# Substitutions in a minibinder against a Planctomycetota TPM domain-containing protein

The binder covers an exposed strand edge and its flanking helices on a TPM domain-containing protein from Planctomycetota. This surface offers backbone hydrogen bonds and hydrophobic patches, bordered by charged side chains.

Target sequence: MLVASQLFTDSDRQRINQAVQAAEQCTSAEIVPVVATASGRYDRAEDIAGLWLGIAGMVTVSQLWPANTAGSWGADSLIWHTTALAGVTLVGFLTGAAVVSRVSGLRRLFTPSRQMTEEVQSAAATAFFDNRVHHTTHGGGLLVYISLYERMVVLLPDQSVRASLGQPVIEQLCQSLTEQLRASGPSSALLHVIPQLGGRLSAALPQSDARPNRNERPDALVTID

Starting binder, 63 residues: REIYRTDERDDRGRRLLLYIRDGDLEIYLYRDEDGDPNLVDVYYRDPDGRMREFIFQLARWDR

Here is the predicted structure of the unmutated complex.
Amino acid sequence: MLVASQLFTDSDRQRINQAVQAAEQCTSAEIVPVVATASGRYDRAEDIAGLWLGIAGMVTVSQLWPANTAGSWGADSLIWHTTALAGVTLVGFLTGAAVVSRVSGLRRLFTPSRQMTEEVQSAAATAFFDNRVHHTTHGGGLLVYISLYERMVVLLPDQSVRASLGQPVIEQLCQSLTEQLRASGPSSALLHVIPQLGGRLSAALPQSDARPNRNERPDALVTID
Amino acid sequence: REIYRTDERDDRGRRLLLYIRDGDLEIYLYRDEDGDPNLVDVYYRDPDGRMREFIFQLARWDR
């Protein structure tokens, strides 16, 4: 799975920066797009897959290599059978854990949907406060958080932005964002939704004439790997 | 900490999935008509005594 910083070319980042700057020139609100590779570590899925592969290996050896193989010449064959069972179980566990750790689709299969929602909520809240504190001086902010592994988006407005736009508008924008993510991916989705946000915010929260110089700021898009 | 599960609907027809209360923090998790989580409403009392509200609008895309 590609990390979030690798999904965006320099051209993509520049276009997103321009879209954010254009939208923010028309409103007093800040728009903070954040793309994360994943919002949580789902280590239980690795352990569960490893356990099942270990069990499958043990059953397979049991069926193909019976413990009571005849022959007095193999007086320690039971010890070797038991060692082989333990070895196959350990290898199966480690292999399953390694495969699940590398294949995000399998990890999602073994991860409860509610756990993914909780991790996305926590990561979005953290990003909101970290980035809002650094960027907000006189207006509200709106976080656009995309988590690629969980395939979830969060729109998290400051209280003033939510009061001005209304929850139905925020829901509509979130639906538009998910439709674009489904069809075109994260870069195109941001380039589509940020101007829509700018239009809605400029009507509700018009720009103050007294603004800090933003040309000295780093990239508007935040990626979390 | 109190954790409740319910099929209760709020005054806007949203289906409550989970309610958590932990001191000054209250969390309401709502689901859409398909059963997926779609809204998280968080209330907390800041040190100034003011009640603050944060609403997370969530969605999944199925890719």

All structures and binding outcomes here are computed rather than measured. At the start, binder strand 5 pairs with the target backbone at R151, V153 and L155. Each trial modifies the baseline, meaning the best design so far, and is compared with it.

## Trial 1: L58F

With L58F, the binder is predicted to hold the target about as firmly. On strand 5, leucine touches target V154, while phenylalanine also reaches T117, V120 and Q121. Binder V40 loses contact with target Q121, which may offset the added packing. The baseline stays.

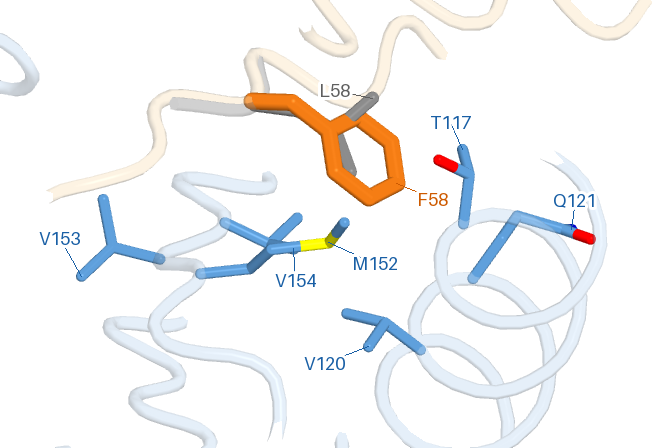
L58F near target T117, V120, Q121 and V154, with the old side chain gray, the new one orange and target residues blue. Throughout, dashed lines are the polar contacts of just the one model drawn; the description keeps to bonds found in a majority of the models.

## Trial 2: W61E

The W61E variant shows reduced predicted binding. The tryptophan on strand 5 nestles among target I146, L148, R151, M152, V153, T178, L181 and R182. A smaller, charged glutamate probably cannot replace that packing, although this variant cannot be placed reliably and its contacts are uncertain. The binder keeps W61.

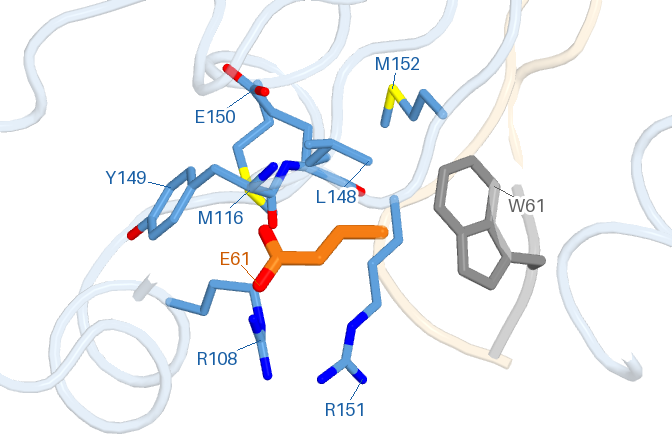
W61E, overlaid on the earlier design's pose, near target L148, R151 and M152.

## Trial 3: Q57V

Q57V is predicted to be binding-neutral. Valine gives up a hydrogen bond to target Q167 but preserves the backbone pairing with L155 and the packing against I170, E171 and C174. The side-chain bond therefore seems dispensable here. The baseline is unchanged.

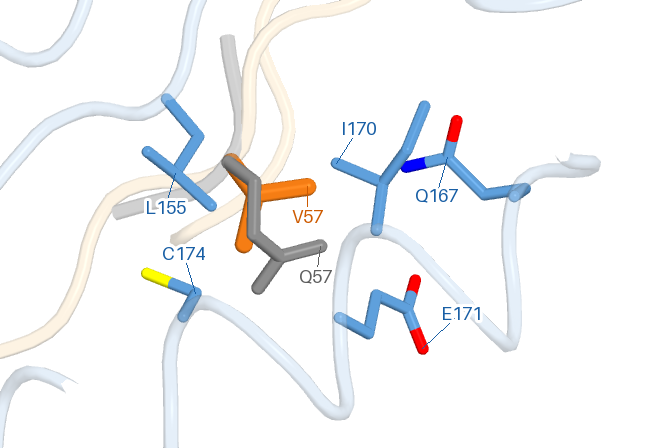
Q57V beside target L155, Q167, I170, E171 and C174.

## Trial 4: P37S, F54N and L58F

Predicted affinity for this combination is essentially unaltered. Binder loop position 37 lets go of target T117, while the new ring at 58 lies against T117, V120, Q121 and M152. F54N trades packing on target F128 and F129 for a hydrogen bond to the P157 backbone. Gains and losses may cancel, and nothing is carried forward.

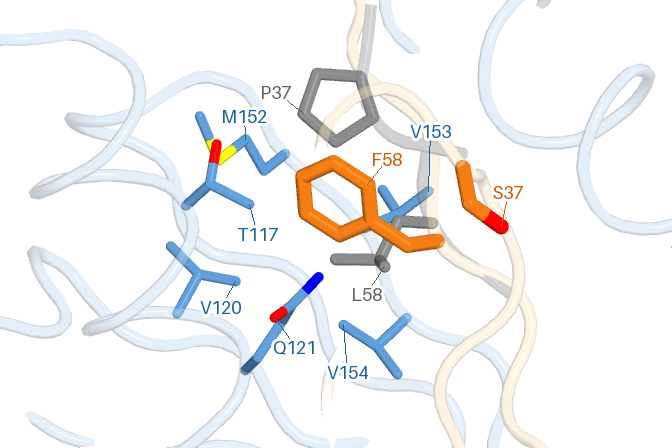
L58F and P37S with target T117, V120, Q121 and M152.

## Trial 5: L25D, R31Y and D62R

The computed verdict on this variant is an improved binder. Strand 3 positions 25 and 31 previously had no stable contact. Now the aspartate meets target F129 and forms a salt bridge with R132, and the tyrosine rests on target E118 and Q121. Binder loop position 62 stays peripheral.

Engaging strand 3 plausibly broadens the interface, though no substitution is tested alone. All three enter the baseline.

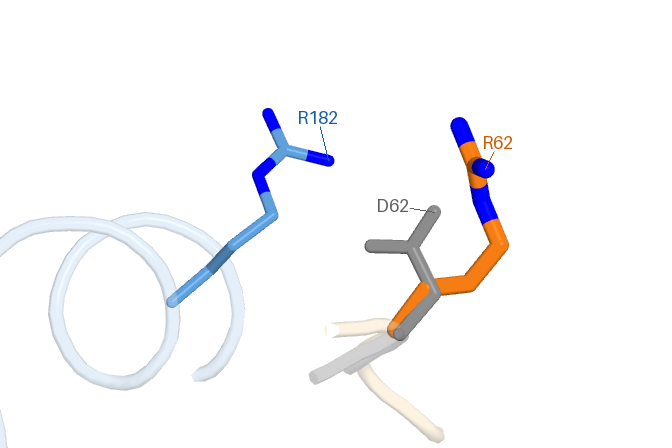
D62R near target R182.

## Trial 6: F54T

With F54T, the binder is predicted to hold the target far more firmly. In this baseline, the strand 5 phenylalanine contacts target F128, L156 and D158. Threonine instead hydrogen-bonds to the target's P157 backbone, and binder L17, L18 and D25 gain contacts with target Q121, A125 and H134, respectively.

Asparagine makes a similar bond in trial 4, amid other substitutions, without a net gain, so that bond alone may not be the explanation. The compact, strand-favoring threonine may also let the sheet settle closer. F54T is carried forward.

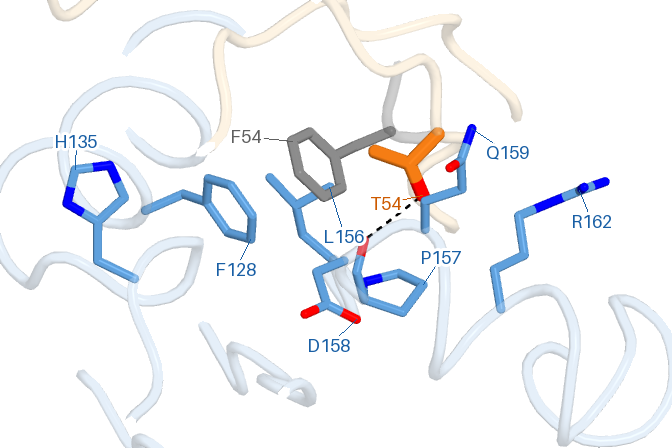
F54T among target F128, L156, P157 and D158.

## Trial 7: I20W

The I20W variant shows greatly reduced predicted binding. On strand 2, isoleucine packs against target T126 and F129. Tryptophan still touches F129 and hydrogen-bonds to T126, but binder L17 and L18 lose packing and R5 loses a salt bridge. The bulky ring may prop the sheet away from the helix. The binder keeps I20.

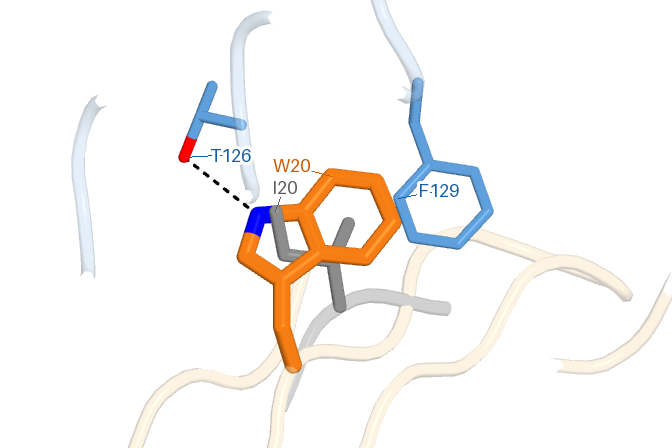
I20W beside target T126 and F129.

## Trial 8: D25P, E53D and A59E

This set is a predicted loss for binding. Proline removes the salt bridge to target R132 and the hydrogen bond to H134, while binder position 53 still bonds to target Q159. A59E preserves strand pairing but brings a negative charge near target E171. Lost polar contacts and repulsion could both contribute, and the baseline stands.

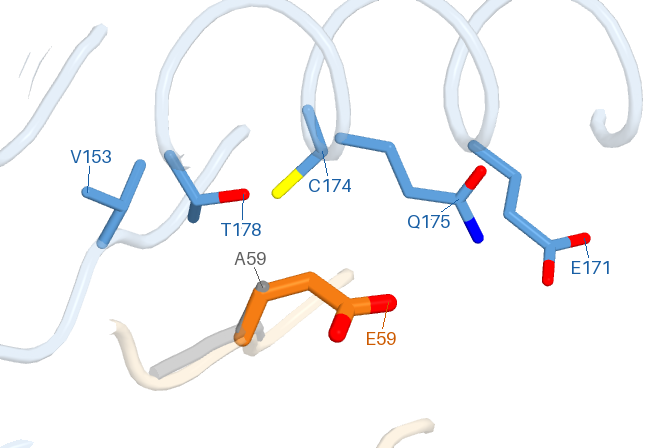
A59E near target V153, E171 and C174.

## Trial 9: E26R, F56Y and R60E

Predicted affinity for this trio is compromised. Binder position 26 only grazes target F129 either way, and tyrosine retains phenylalanine's contacts with target Q121, V154 and L156. R60E even adds a salt bridge to target R108. However, binder L18 and I27 lose their packing on target A125, which may outweigh it. None is kept.

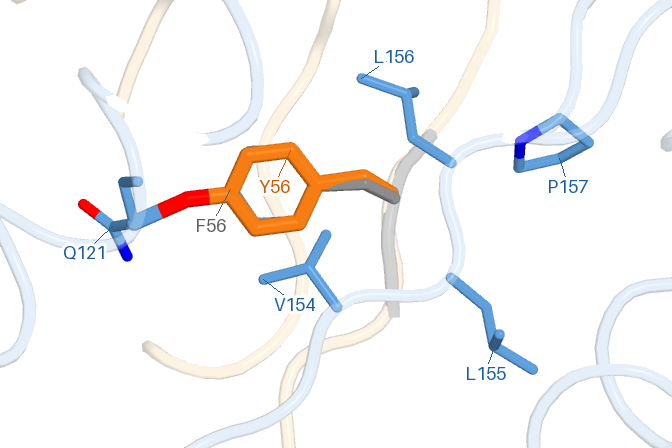
F56Y beside target Q121, V154 and L156.

## Trial 10: I27Y, E53Q and I55Y

The computed verdict here is a severely impaired binder. On strand 3, tyrosine touches target A125, F128 and F129 as isoleucine does, but may crowd them. On strand 5, E53Q loses a backbone hydrogen bond to target Q159, and I55Y loosens the packing against target R162. Binder D25 also parts from target H134. The baseline remains.

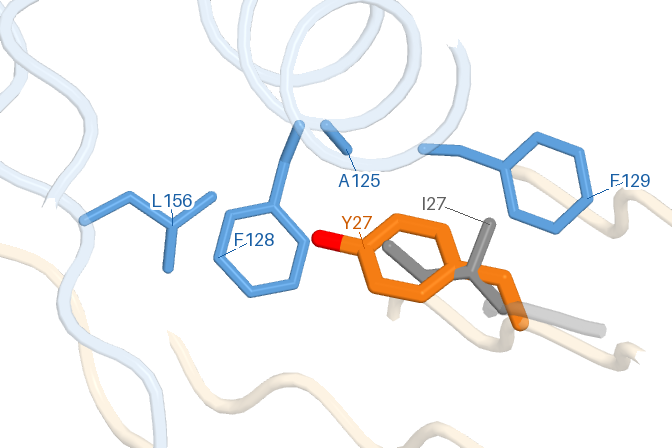
I27Y among target A125, F128, F129 and L156.

## Trial 11: R15N, L18R and R45Y

With these substitutions, the binder is expected to hold the target far less firmly. On strand 2, R15N removes a salt bridge to target E118, and L18R keeps contact with target S122 but loses A125. Binder position 45 remains marginal, while I20 loses its packing. A charge in place of leucine may unsettle this hydrophobic face. The set is dropped.

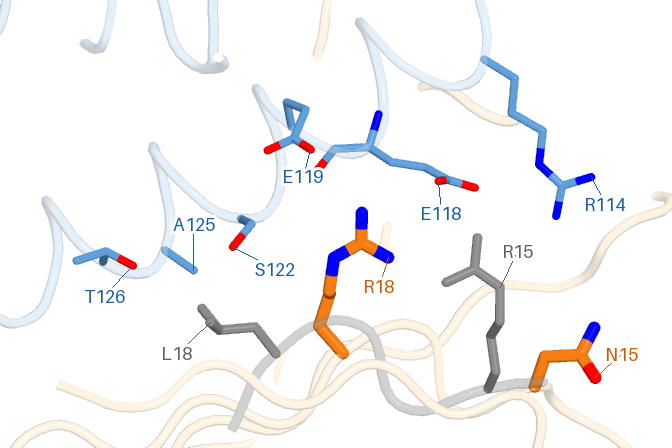
L18R and R15N near target R114, E118, S122 and A125.

## Trial 12: I27T, L39V and Q57M

This variant shows reduced predicted binding. The smaller, polar threonine gives up close packing on target A125, F128 and F129. L39V, on strand 4, draws back from target Q167, and Q57M loses its hydrogen bond to that residue. Because trial 3 tolerates losing this bond, the lost packing seems the likelier cause. The baseline holds.

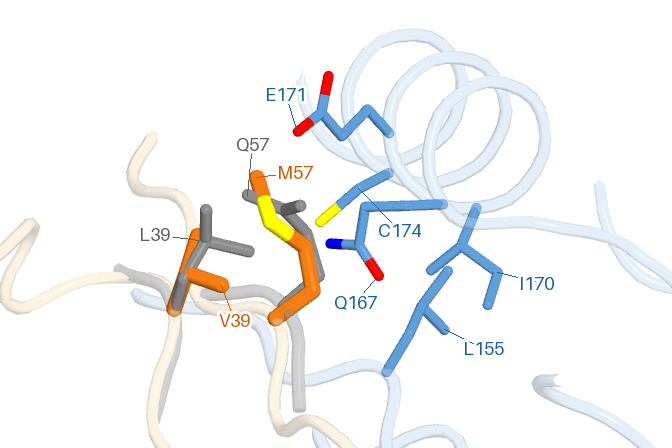
Q57M and L39V near target L155, Q167, E171 and C174.

## Trial 13: V40A, P47R and F56L

This combination is a predicted gain for binding. In a binder loop, P47R exchanges packing on target H135 for a hydrogen bond to the T136 backbone. F56L retains contact with target Q121, V154 and L156, while V40A, on strand 4, eases away from Q121. Smaller side chains may fit better, or the new bond may help; the trial cannot separate these effects. All three join the baseline.

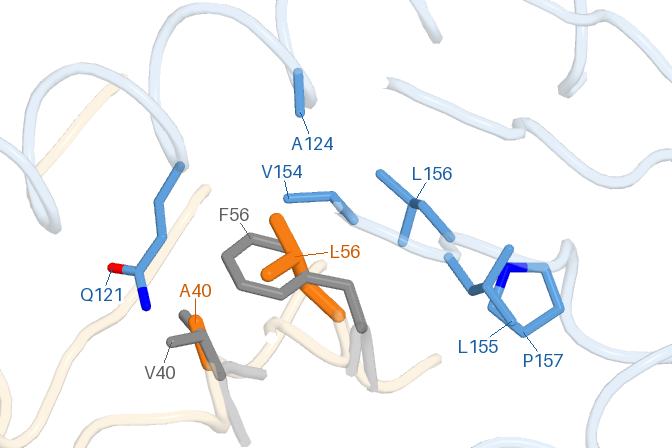
F56L and V40A near target Q121, A124, V154 and L156.

## Trial 14: E33Q

Predicted affinity for E33Q is about the same. The loop glutamate forms a salt bridge with target R114 but also sits near the negative E118. Glutamine still packs against R114 while removing both attraction and repulsion, which may balance out. It is not adopted.

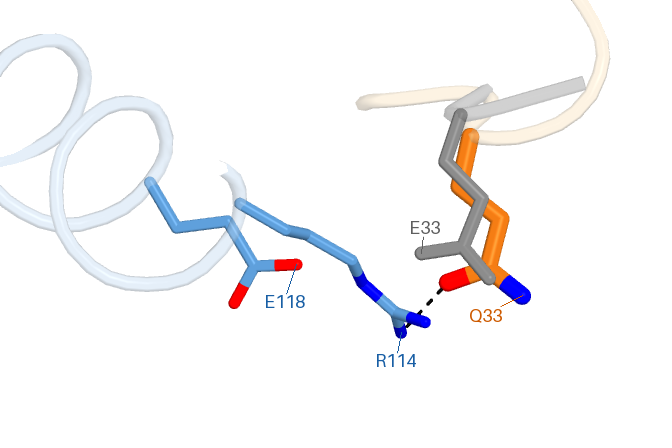
E33Q beside target R114 and E118.

## Trial 15: P37K

The computed verdict on P37K is an equivalent binder. The loop's backbone hydrogen bond to target Q121 disappears, and lysine merely brushes T117 and Q121. This position appears to contribute little, and the baseline keeps proline.

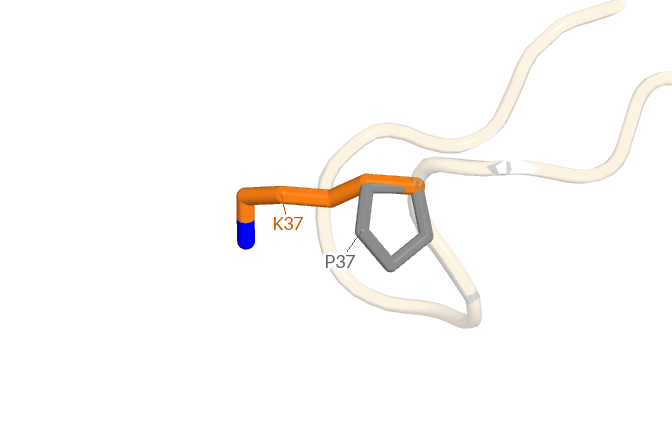
P37K, with no target residue close enough to draw.

## Trial 16: Y31H, L56Y and Q57W

With these substitutions, the binder is predicted to hold the target less firmly. Y31H loses packing on target E118 and Q121, L56Y adds a hydrogen bond to Q121, and Q57W loses contact with target Q167 and I170. Binder L18, I27 and L29 all come away from target A125, suggesting that the larger rings on strand 5 may displace the sheet. None is retained.

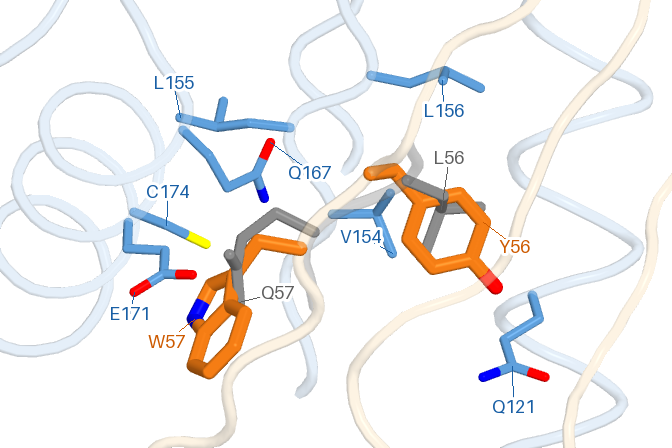
Q57W and L56Y near target Q121, L156, Q167 and E171.

## The final design

The best design comes from trial 13 and carries L25D, R31Y, V40A, P47R, F54T, F56L and D62R. It is predicted to bind far better than the start, and its interface is modelled with confidence.

Final sequence: REIYRTDERDDRGRRLLLYIRDGDDEIYLYYDEDGDPNLADVYYRDRDGRMRETILQLARWRR

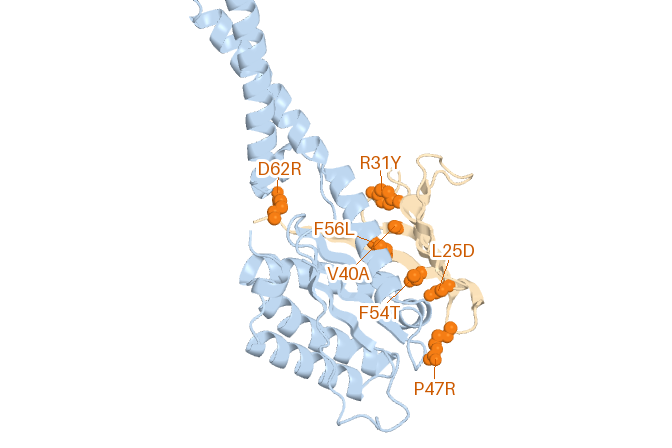
The final complex, with the target pale blue, the binder pale orange and side chains that differ from the start as orange spheres.

## What this target wants from a binder

The predictions favor a binder strand that pairs with the target backbone through positions 57, 59 and 61, anchored by tryptophan at 61. Threonine suits position 54 far better than phenylalanine. Leucine serves at 56 and 58, with no gain from a ring at 58, and 57 tolerates valine.

Against the target helix bearing A125 and F129, they favor medium-sized aliphatic residues: binder L18, I20, I27 and L29. Around these, binder R15, D25, Y31 and R47 supply polar and aromatic contacts, although the evidence for most comes from combined substitutions. Binder loop positions 33 and 37 tolerate the changes tried.

The predictions disfavor glutamate at binder position 61 and tryptophan at 20. Less directly, they caution against charge at 18, an acid at 59, tyrosine at 56, and tyrosine or threonine at 27. Several weaker predicted binders gain a hydrogen bond or salt bridge while losing packing on target A125, so judge each new contact by what happens across the whole sheet.